Mutations in a minibinder against a bacterial methyltransferase domain-containing protein

Target sequence: MGETGGTYTEAQPGVQWYYEQYAQALADRYEALTFDGLYEGMLSFLPGAPARAADIGAGTGRDAAALARRGYRVTAVEPVREMRAVAARLHQQPVEWVADALPGLSRVEGPFELLLLSAVWMHLDEDERPFAMERVAGLLTGGGRLLMTLRHGEPPRDRRMFDVSADETEALAAQHGLRRIHRSGGDDRLGRSGVRWSRLVFEKAAETPETPEAPETAPGE

Starting binder, 63 residues: MTAEEKQEILRFQRAIAKWLQSRGVNMSELFRRMDKAAEEGPTEEQLEQYDKEILAKVDEAPQ

Predicted structure:
Amino acid sequence: MGETGGTYTEAQPGVQWYYEQYAQALADRYEALTFDGLYEGMLSFLPGAPARAADIGAGTGRDAAALARRGYRVTAVEPVREMRAVAARLHQQPVEWVADALPGLSRVEGPFELLLLSAVWMHLDEDERPFAMERVAGLLTGGGRLLMTLRHGEPPRDRRMFDVSADETEALAAQHGLRRIHRSGGDDRLGRSGVRWSRLVFEKAAETPETPEAPETAPGE
Amino acid sequence: MTAEEKQEILRFQRAIAKWLQSRGVNMSELFRRMDKAAEEGPTEEQLEQYDKEILAKVDEAPQ
């Protein structure tokens, strides 16, 4: 088996060309869906780098790689082994890959200054969501940020997906010390009829009150 | 390509399709065709068609 760019080593030799061709075709598609474009209204809420960030449901690794390029120490969480292999071929930025998923995230070790949950929350049922929110809140530092996107629209009948409201999500997050600091919505960026999105940013409460009259060097918690 | 190589490509395509499904994309019809192709031995033409369908549906996910 020949070595390929990055960490990919599991492919059969006869299909190496296919993986490389596929990676290029996928990259060409994702240039129109850059991290900066997808999260435009939320970029000002990203914590300063260097910092620890986790991408939950990292998929192809596009967002994890973008965060790594921004100077974050990135943990990319993706349960599907073959998808982690795809992502490793598509990107050369160093990220820590963890085979895990919501709601448990039991193999993920925090704390993080940033958690990204893009298009994954609506796959949790009503019993899973409280456990998942508690776990996510526990993985954030005090003052840490959770960036979340929620798909709205008729859920497909042949898959485990739920129509979860932004209002419910805000209320649940508040129960776990996560205050909503940004909310926007809009039409699907890919133009799909009947699909709308909510984009939410939450901030975890600090463990102590901010210190009044702190020197200009650093605010207290 | 050998029959084994074509099966490996199909398995790779199914992993991507499964990921898209986890992101809310309706992949049920494609899975049905992929399962039949796996049983019968996928052809290169089928694999090329599946690539086109998967890549077109990438735009249906938020990322």
């Amino acid at each position: 088996m020949g070595e390929t760019g990055g960490t990919y080593t599991e492919a059969q030799p006869g299909v190496q060309w296919y993986y490389e061709q596929y990676a290029q075709a996928l990259a060409d598609r994702y240039e129109a869906l850059t991290f900066d474009g997808l999260y435009e209204g939320m970029l000002s809420f990203l914590p300063g780098a260097p910092a620890r960030a986790a991408d939950i449901g990292a998929g192809t690794g596009r967002d994890a790689a973008a965060l790594a390029r921004r100077g974050y120490r990135v943990t990319a969480v993706e349960p599907v082994r073959e998808m982690r292999a795809v992502a490793a071929r598509l990107h050369q930025q160093p990220v820590e890959w963890v085979a895990d998923a919501l709601p448990g995230l039991s193999r993920v070790e925090g704390p993080f200054e940033l958690l990204l949950l893009s298009a994954v929350w609506m796959h949790l049922d009503e019993d899973e969501r409280p456990f998942a929110m508690e776990r996510v809140a526990g993985l954030l530092t005090g003052g840490g940020r959770l960036l979340m996107t929620l798909r709205h629209g008729e859920p497909p009948r042949d898959r485990r997906m739920f129509d979860v409201s932004a209002d419910e999500t805000e209320a649940l997050a508040a129960q776990h010390g996560l205050r909503r600091i940004h909310r926007s919505g809009g039409d699907d960026r890919l133009g799909r009829s009947g699909v709308r999105w909510s984009r939410l940013v939450f901030e975890k409460a600090a463990e102590t009150p901010e210190t009044p009259e702190a020197p200009e060097t650093a605010p207290g918690e | 390509m050998t029959a084994e190589e074509k099966q490996e490509i199909l398995r790779f395509q199914r992993a991507i399709a499964k990921w898209l499904q986890s992101r809310g994309v309706n992949m049920s019809e494609l899975f049905r065709r992929m399962d039949k192709a796996a049983e019968e031995g996928p052809t290169e033409e089928q694999l090329e068609q599946y690539d086109k369908e998967i890549l077109a549906k990438v735009d249906e996910a938020p990322q």

The target is a bacterial methyltransferase domain-containing protein, and the site spans several of its helices and loops. Binder helix 1 lays I9, F12, I16 and W19 across a largely hydrophobic surface that includes target V15, Y18, Y22, M83 and V86. Binder helix 3 rests L55 and V58 around target L26, and the tail reaches target L38 and W197.

All structures and binding changes here are computed, with nothing measured in the lab. Each candidate is made from, and compared with, the incumbent, the best design so far. Mutations always refer to the binder.

Q: What's the likely effect of A61Q?

A: Likely a loss in binding. Binder A61, in helix 3, only grazes target L190 and R192. A longer, polar side chain may fit poorly there, but the candidate has no reliable modelled placement to show why. The starting design remains the incumbent.

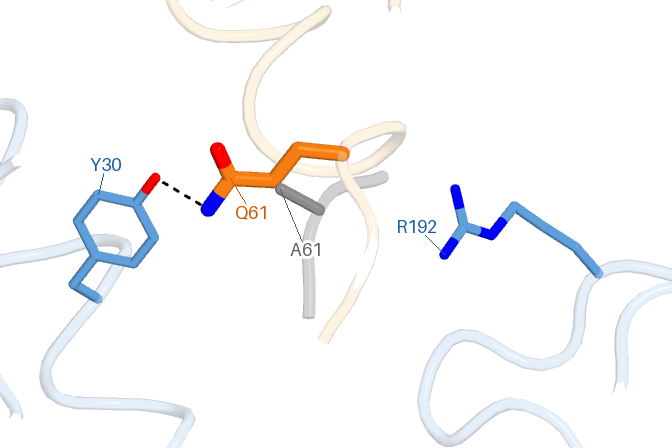
A61Q near target Y30 and R192, with the old side chain gray, the new one orange and target residues blue. The close-ups each come from a single predicted structure, whose polar contacts are dashed; the text goes by what most predictions agree on, which may be fewer bonds.

Q: What does E5T+A61Y do to the interaction with the target?

A: Nothing notable; the predicted interaction holds. In helix 1, the shorter T5 gives up most of E5's contact with target V15, while binder Y61 gains packing against target Y30. The effects may cancel, or both may be small. Position 61 apparently has room for a ring, so size alone does not explain the glutamine result. Neither mutation is kept.

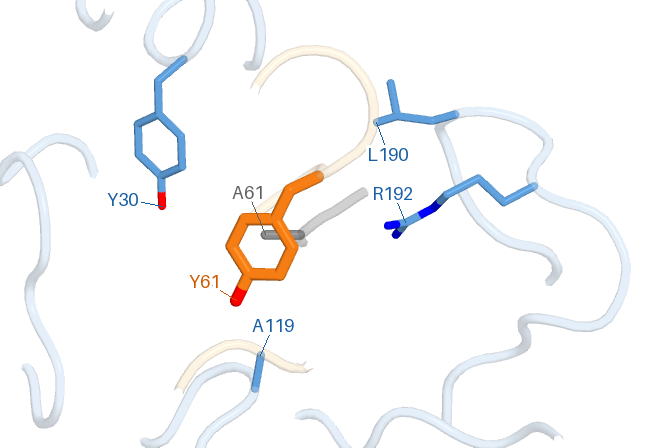
A61Y with target Y30, A119, L190 and R192.

Q: True or false: compared with the incumbent, A15I+E60L changes binding very little.

A: False; predicted binding deteriorates. Binder A15, in helix 1, sits against target E82, while binder E60, in helix 3, brushes target L190 and R192. Isoleucine adds bulk and leucine removes a charge, but with no dependable model of the complex, either could be responsible. The pair is dropped.

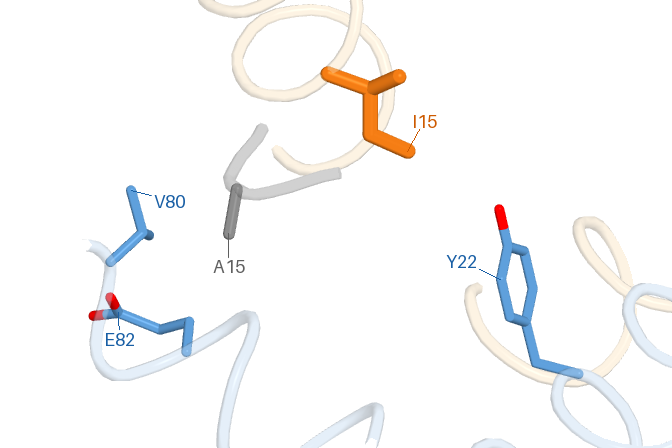
A15I with target Y22, V80 and E82.

Q: What's the likely effect of I9V+E60K?

A: Likely weaker binding, so the incumbent stays. Binder I9 lies against target V15 and Y18. Valine is a carbon smaller and may cover that patch less well, while E60K puts a positive charge near target R192. Both explanations are inferences, since the new contacts are uncertain.

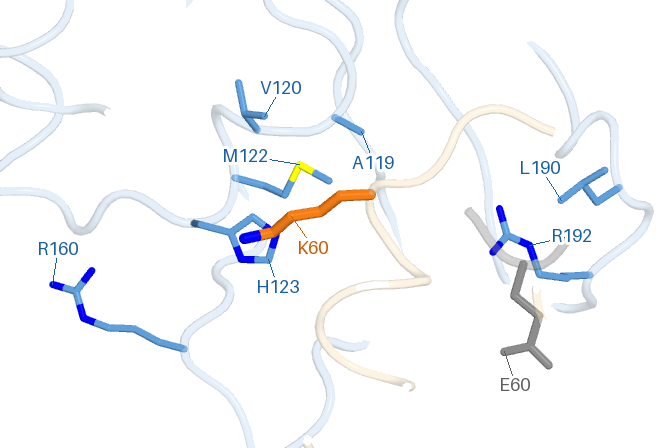
E60K with target H123, R160, L190 and R192 among its surroundings.

Q: What does I16V+E60D do to the interaction?

A: It is predicted to loosen it, and is set aside. Binder I16 nestles among target Y22, M83 and V86, where a smaller side chain could leave a gap. E60D keeps its charge but shortens its reach. The candidate cannot be placed with confidence, and the two effects are not separated.

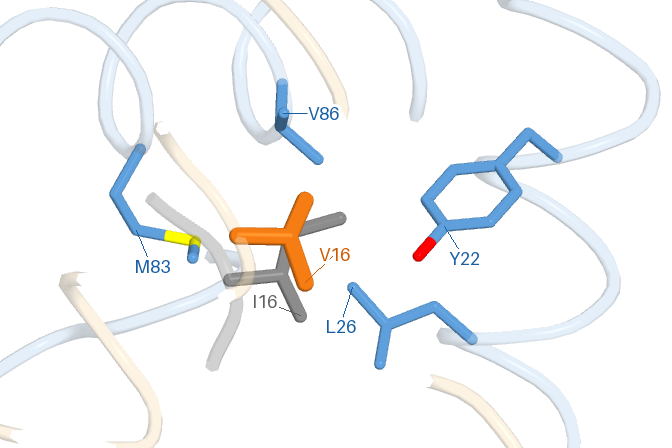
I16V with target Y22, L26, M83 and V86.

Q: True or false: E8K+D59P leaves binding much as it is in the incumbent.

A: False; binding is expected to worsen, and the incumbent stands. Binder E8, in helix 1, touches target V15 and hydrogen-bonds to target Y19. Binder D59 only skims target R29, L33 and L190, but it lies in helix 3, which proline could distort because it lacks a backbone NH. No trustworthy structure emerges to distinguish that from the charge reversal at position 8.

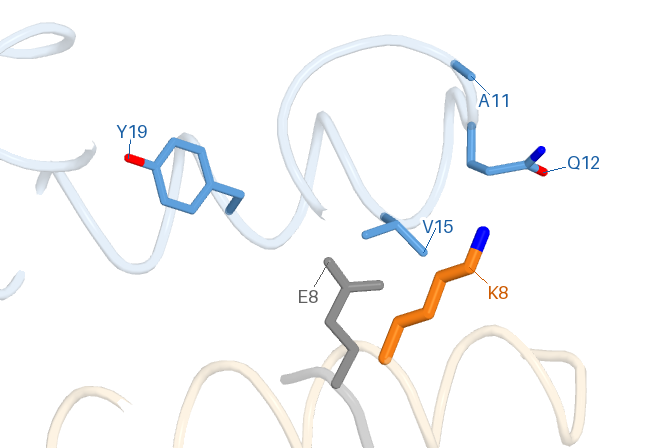
E8K with target A11, Q12, V15 and Y19.

Q: What's the likely effect of Q21D+A61G?

A: Likely a loss in binding, and neither mutation is carried forward. Binder Q21, late in helix 1, leans on target R159 and makes a backbone hydrogen bond with it. Aspartate might seem a good partner for arginine, but it is shorter than glutamine, and both it and glycine tend to destabilize helices. Where the new residues settle is unresolved.

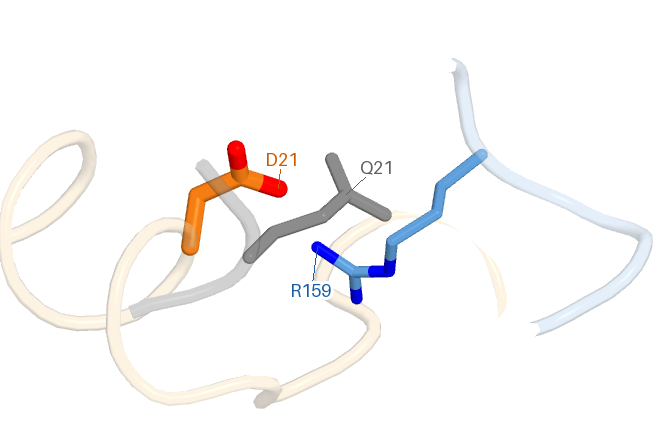
Q21D with target R159.

Q: What does A15I alone do to the interaction?

A: It loosens the predicted interaction and is rejected. Although the model gives no firm arrangement, the branched isoleucine plausibly crowds target E82 where alanine fits. This mutation could account for the earlier loss with A15I+E60L, though that does not show E60L to be harmless.

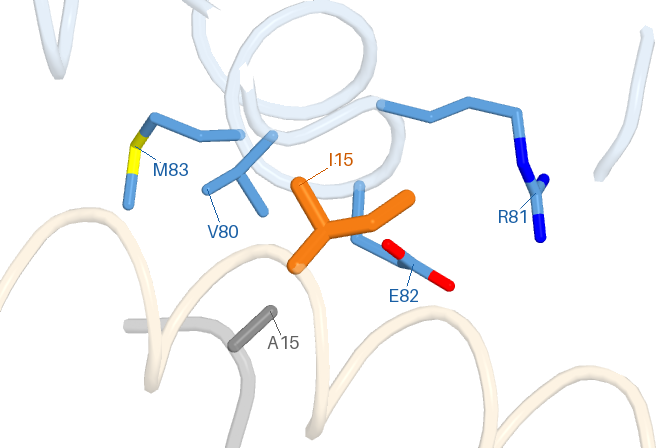
A15I with target V80, R81, E82 and M83.

Q: True or false: compared with the incumbent, L20Q+E60D changes binding very little.

A: False; computed binding declines, so nothing is kept. Binder L20, in helix 1, has only glancing contact with target R159, and binder E60 is similarly peripheral. These contacts do not explain the loss, and the new ones cannot be assigned. E60D appears in a second weaker candidate, again with a partner.

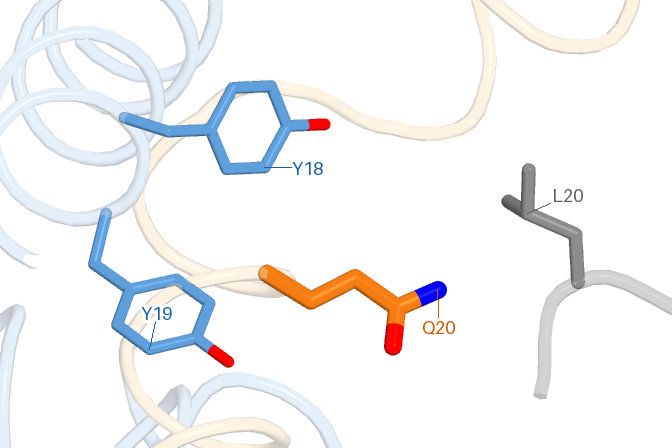
L20Q with target Y18 and Y19.

Q: What's the likely effect of E8T+A15L?

A: Likely a drop in binding, leaving the incumbent in place. Threonine may be too short to keep binder E8's hydrogen bond to target Y19, and leucine again adds bulk beside target E82. Crowding would agree with A15I, but there is no convincing bound structure to check it against.

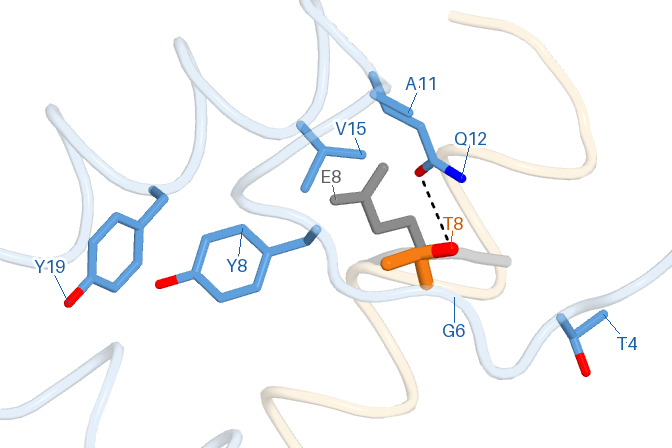
E8T with nearby target residues, including Q12, V15 and Y19.

Q: What does L55I do to the interaction?

A: It is expected to weaken it, so leucine stays. Binder L55, in helix 3, fits among target Y22, A25, L26 and R29, with a backbone hydrogen bond to that arginine. Isoleucine has the same size but branches nearer the backbone. Its placement is uncertain, yet the result suggests that shape matters here as well as hydrophobicity.

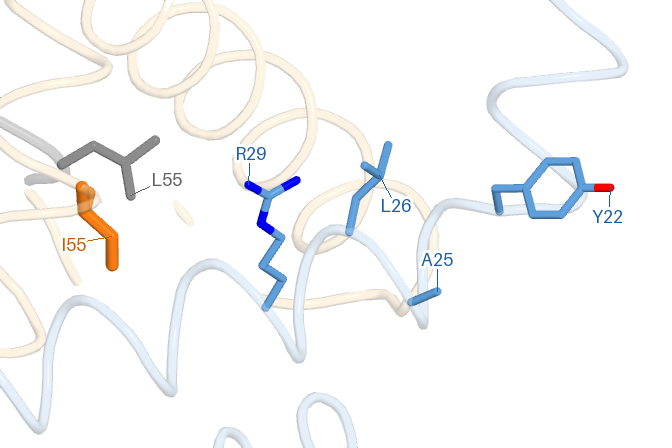
L55I with target Y22, A25, L26 and R29.

Q: True or false: compared with the incumbent, V25F+Q63F changes binding very little.

A: False; predicted binding improves greatly, and this candidate becomes the incumbent. At the binder's tail, Q63 rests only on target L38, whereas F63 packs against target L33, L38, R62 and W197 and makes a backbone hydrogen bond to target R192. The ring appears to fill a mostly hydrophobic pocket. In the loop after helix 1, binder F25 lies against target R159, replacing V25's backbone hydrogen bond.

Elsewhere, binder R23 gains a backbone hydrogen bond to target R159, binder K57 forms a salt bridge with target D158, and binder P62 meets target Y30, while binder D51 loses its packing against target Y22. Neither phenylalanine is tested alone, so the credit belongs to the pair.

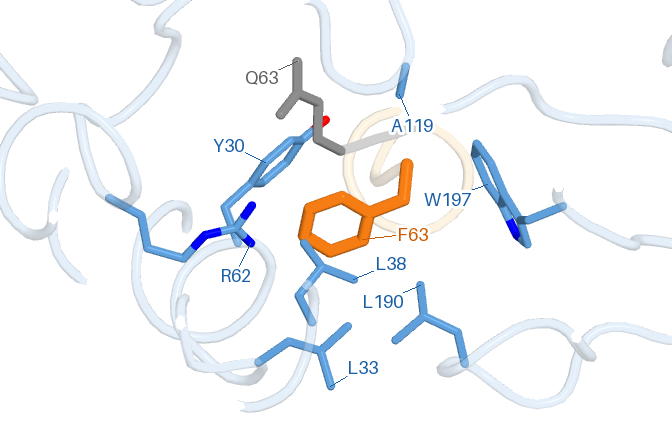
Q63F with target residues including L33, L38, R62 and W197.

Q: What's the likely effect of E8K+S22T?

A: Likely a gain in binding, and both mutations join the incumbent. Binder position 8 trades its contacts with target V15 and Y19, including the hydrogen bond, for packing against target Q12. Binder T22, near the end of helix 1, grazes target H123 as serine does, and now target P79 too. Binder E60 and P62 lose backbone hydrogen bonds to target R192, so the contacts offer no clear reason for the gain. The result does cast suspicion on proline in E8K+D59P, although the background differs.

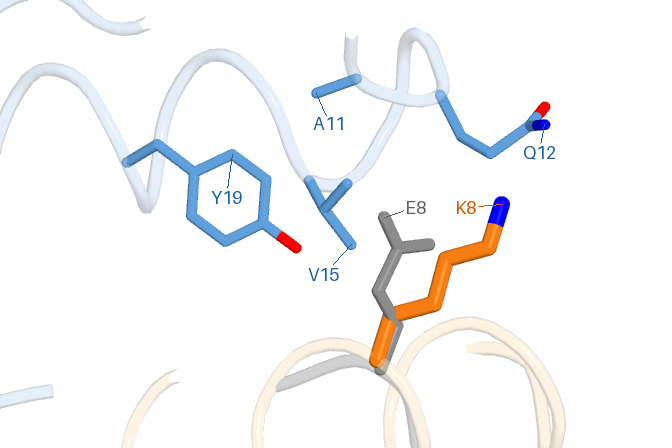
E8K alongside target A11, Q12, V15 and Y19.

Q: What does A15D+F63L do to the interaction?

A: It loosens the modelled interaction, and the incumbent is unchanged. Binder D15 touches target V80 and E82 and hydrogen-bonds to the latter's backbone, but brings two negative charges close together. Binder L63 loses the ring's packing against target L33, L38, L190 and W197, making only faint contacts. Binder W19 also loses its packing against target G59. Charge repulsion and an underfilled pocket are both plausible causes.

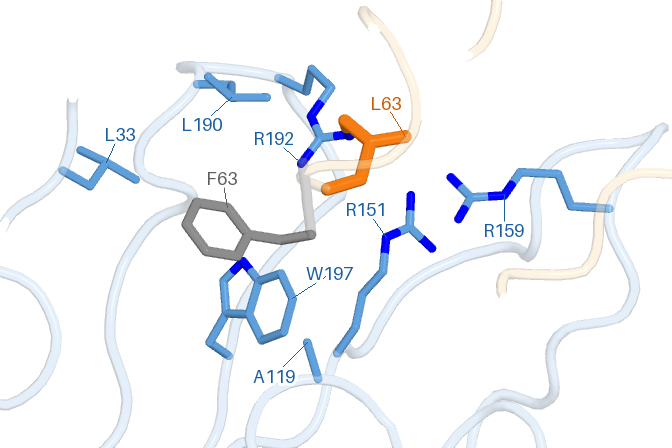
F63L with target residues including L33, R151, L190 and W197.

Q: True or false: compared with the incumbent, A15G changes binding very little.

A: False; predicted binding improves, and A15G is kept. Where alanine presses on target E82, glycine just brushes target V80 and E82. Neighbouring binder I16 gains contact with target E82 and loses it with target M83. Glycine usually costs helix stability, but removing the methyl group may let helix 1 seat better, consistent with the losses in every candidate carrying a larger residue here.

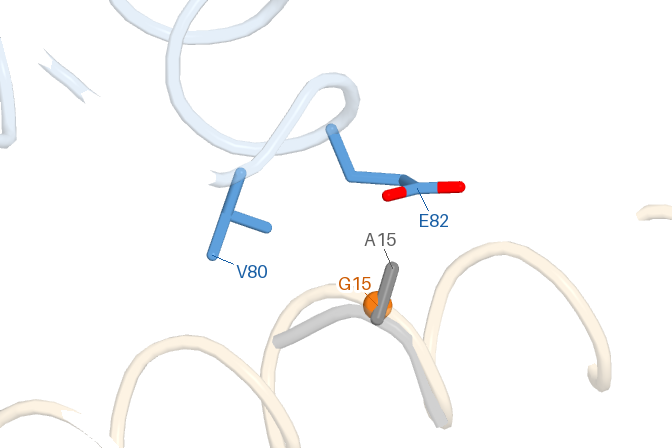
A15G with target V80 and E82.

The best design overall carries E8K+A15G+S22T+V25F+Q63F. Its interface is modelled with confidence, and its predicted binding is far better than that of the start.

Final sequence: MTAEEKQKILRFQRGIAKWLQTRGFNMSELFRRMDKAAEEGPTEEQLEQYDKEILAKVDEAPF

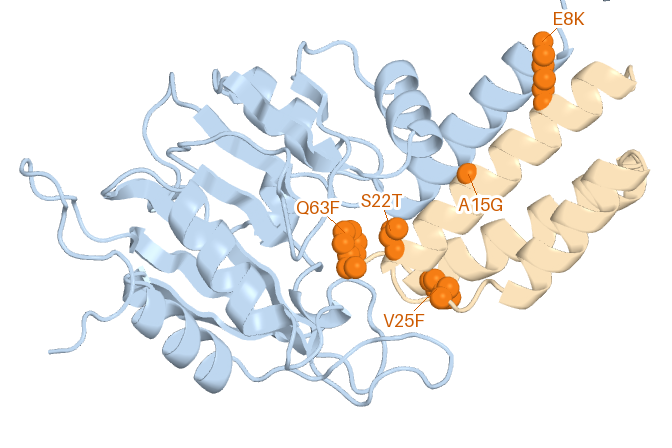
The final complex, with the target pale blue, the binder pale orange and side chains that differ from the start as orange spheres.

The predictions favor a hydrophobic binder face, made of I9, F12, I16, W19, L55 and V58, against the target's tyrosine-rich helices. Polar contacts surround it: binder Q13 and D51 hydrogen-bond to target Y18, binder R23 hydrogen-bonds to the backbone of target G57, and binder K57 and D59 form salt bridges with target D158 and R29, respectively. Phenylalanines at binder positions 25 and 63 are favored together, one against target R159 and the other among target L33, L38, L190 and W197. Binder position 15 does best with glycine, and K8 with T22 helps as a pair.

The predictions argue against bulk at binder position 15, isoleucine at 55 and glutamine at 61. With less certainty, because the mutations come in pairs, they also disfavor a negative charge beside target E82, smaller side chains at binder positions 9, 16 and 63, and proline within helix 3.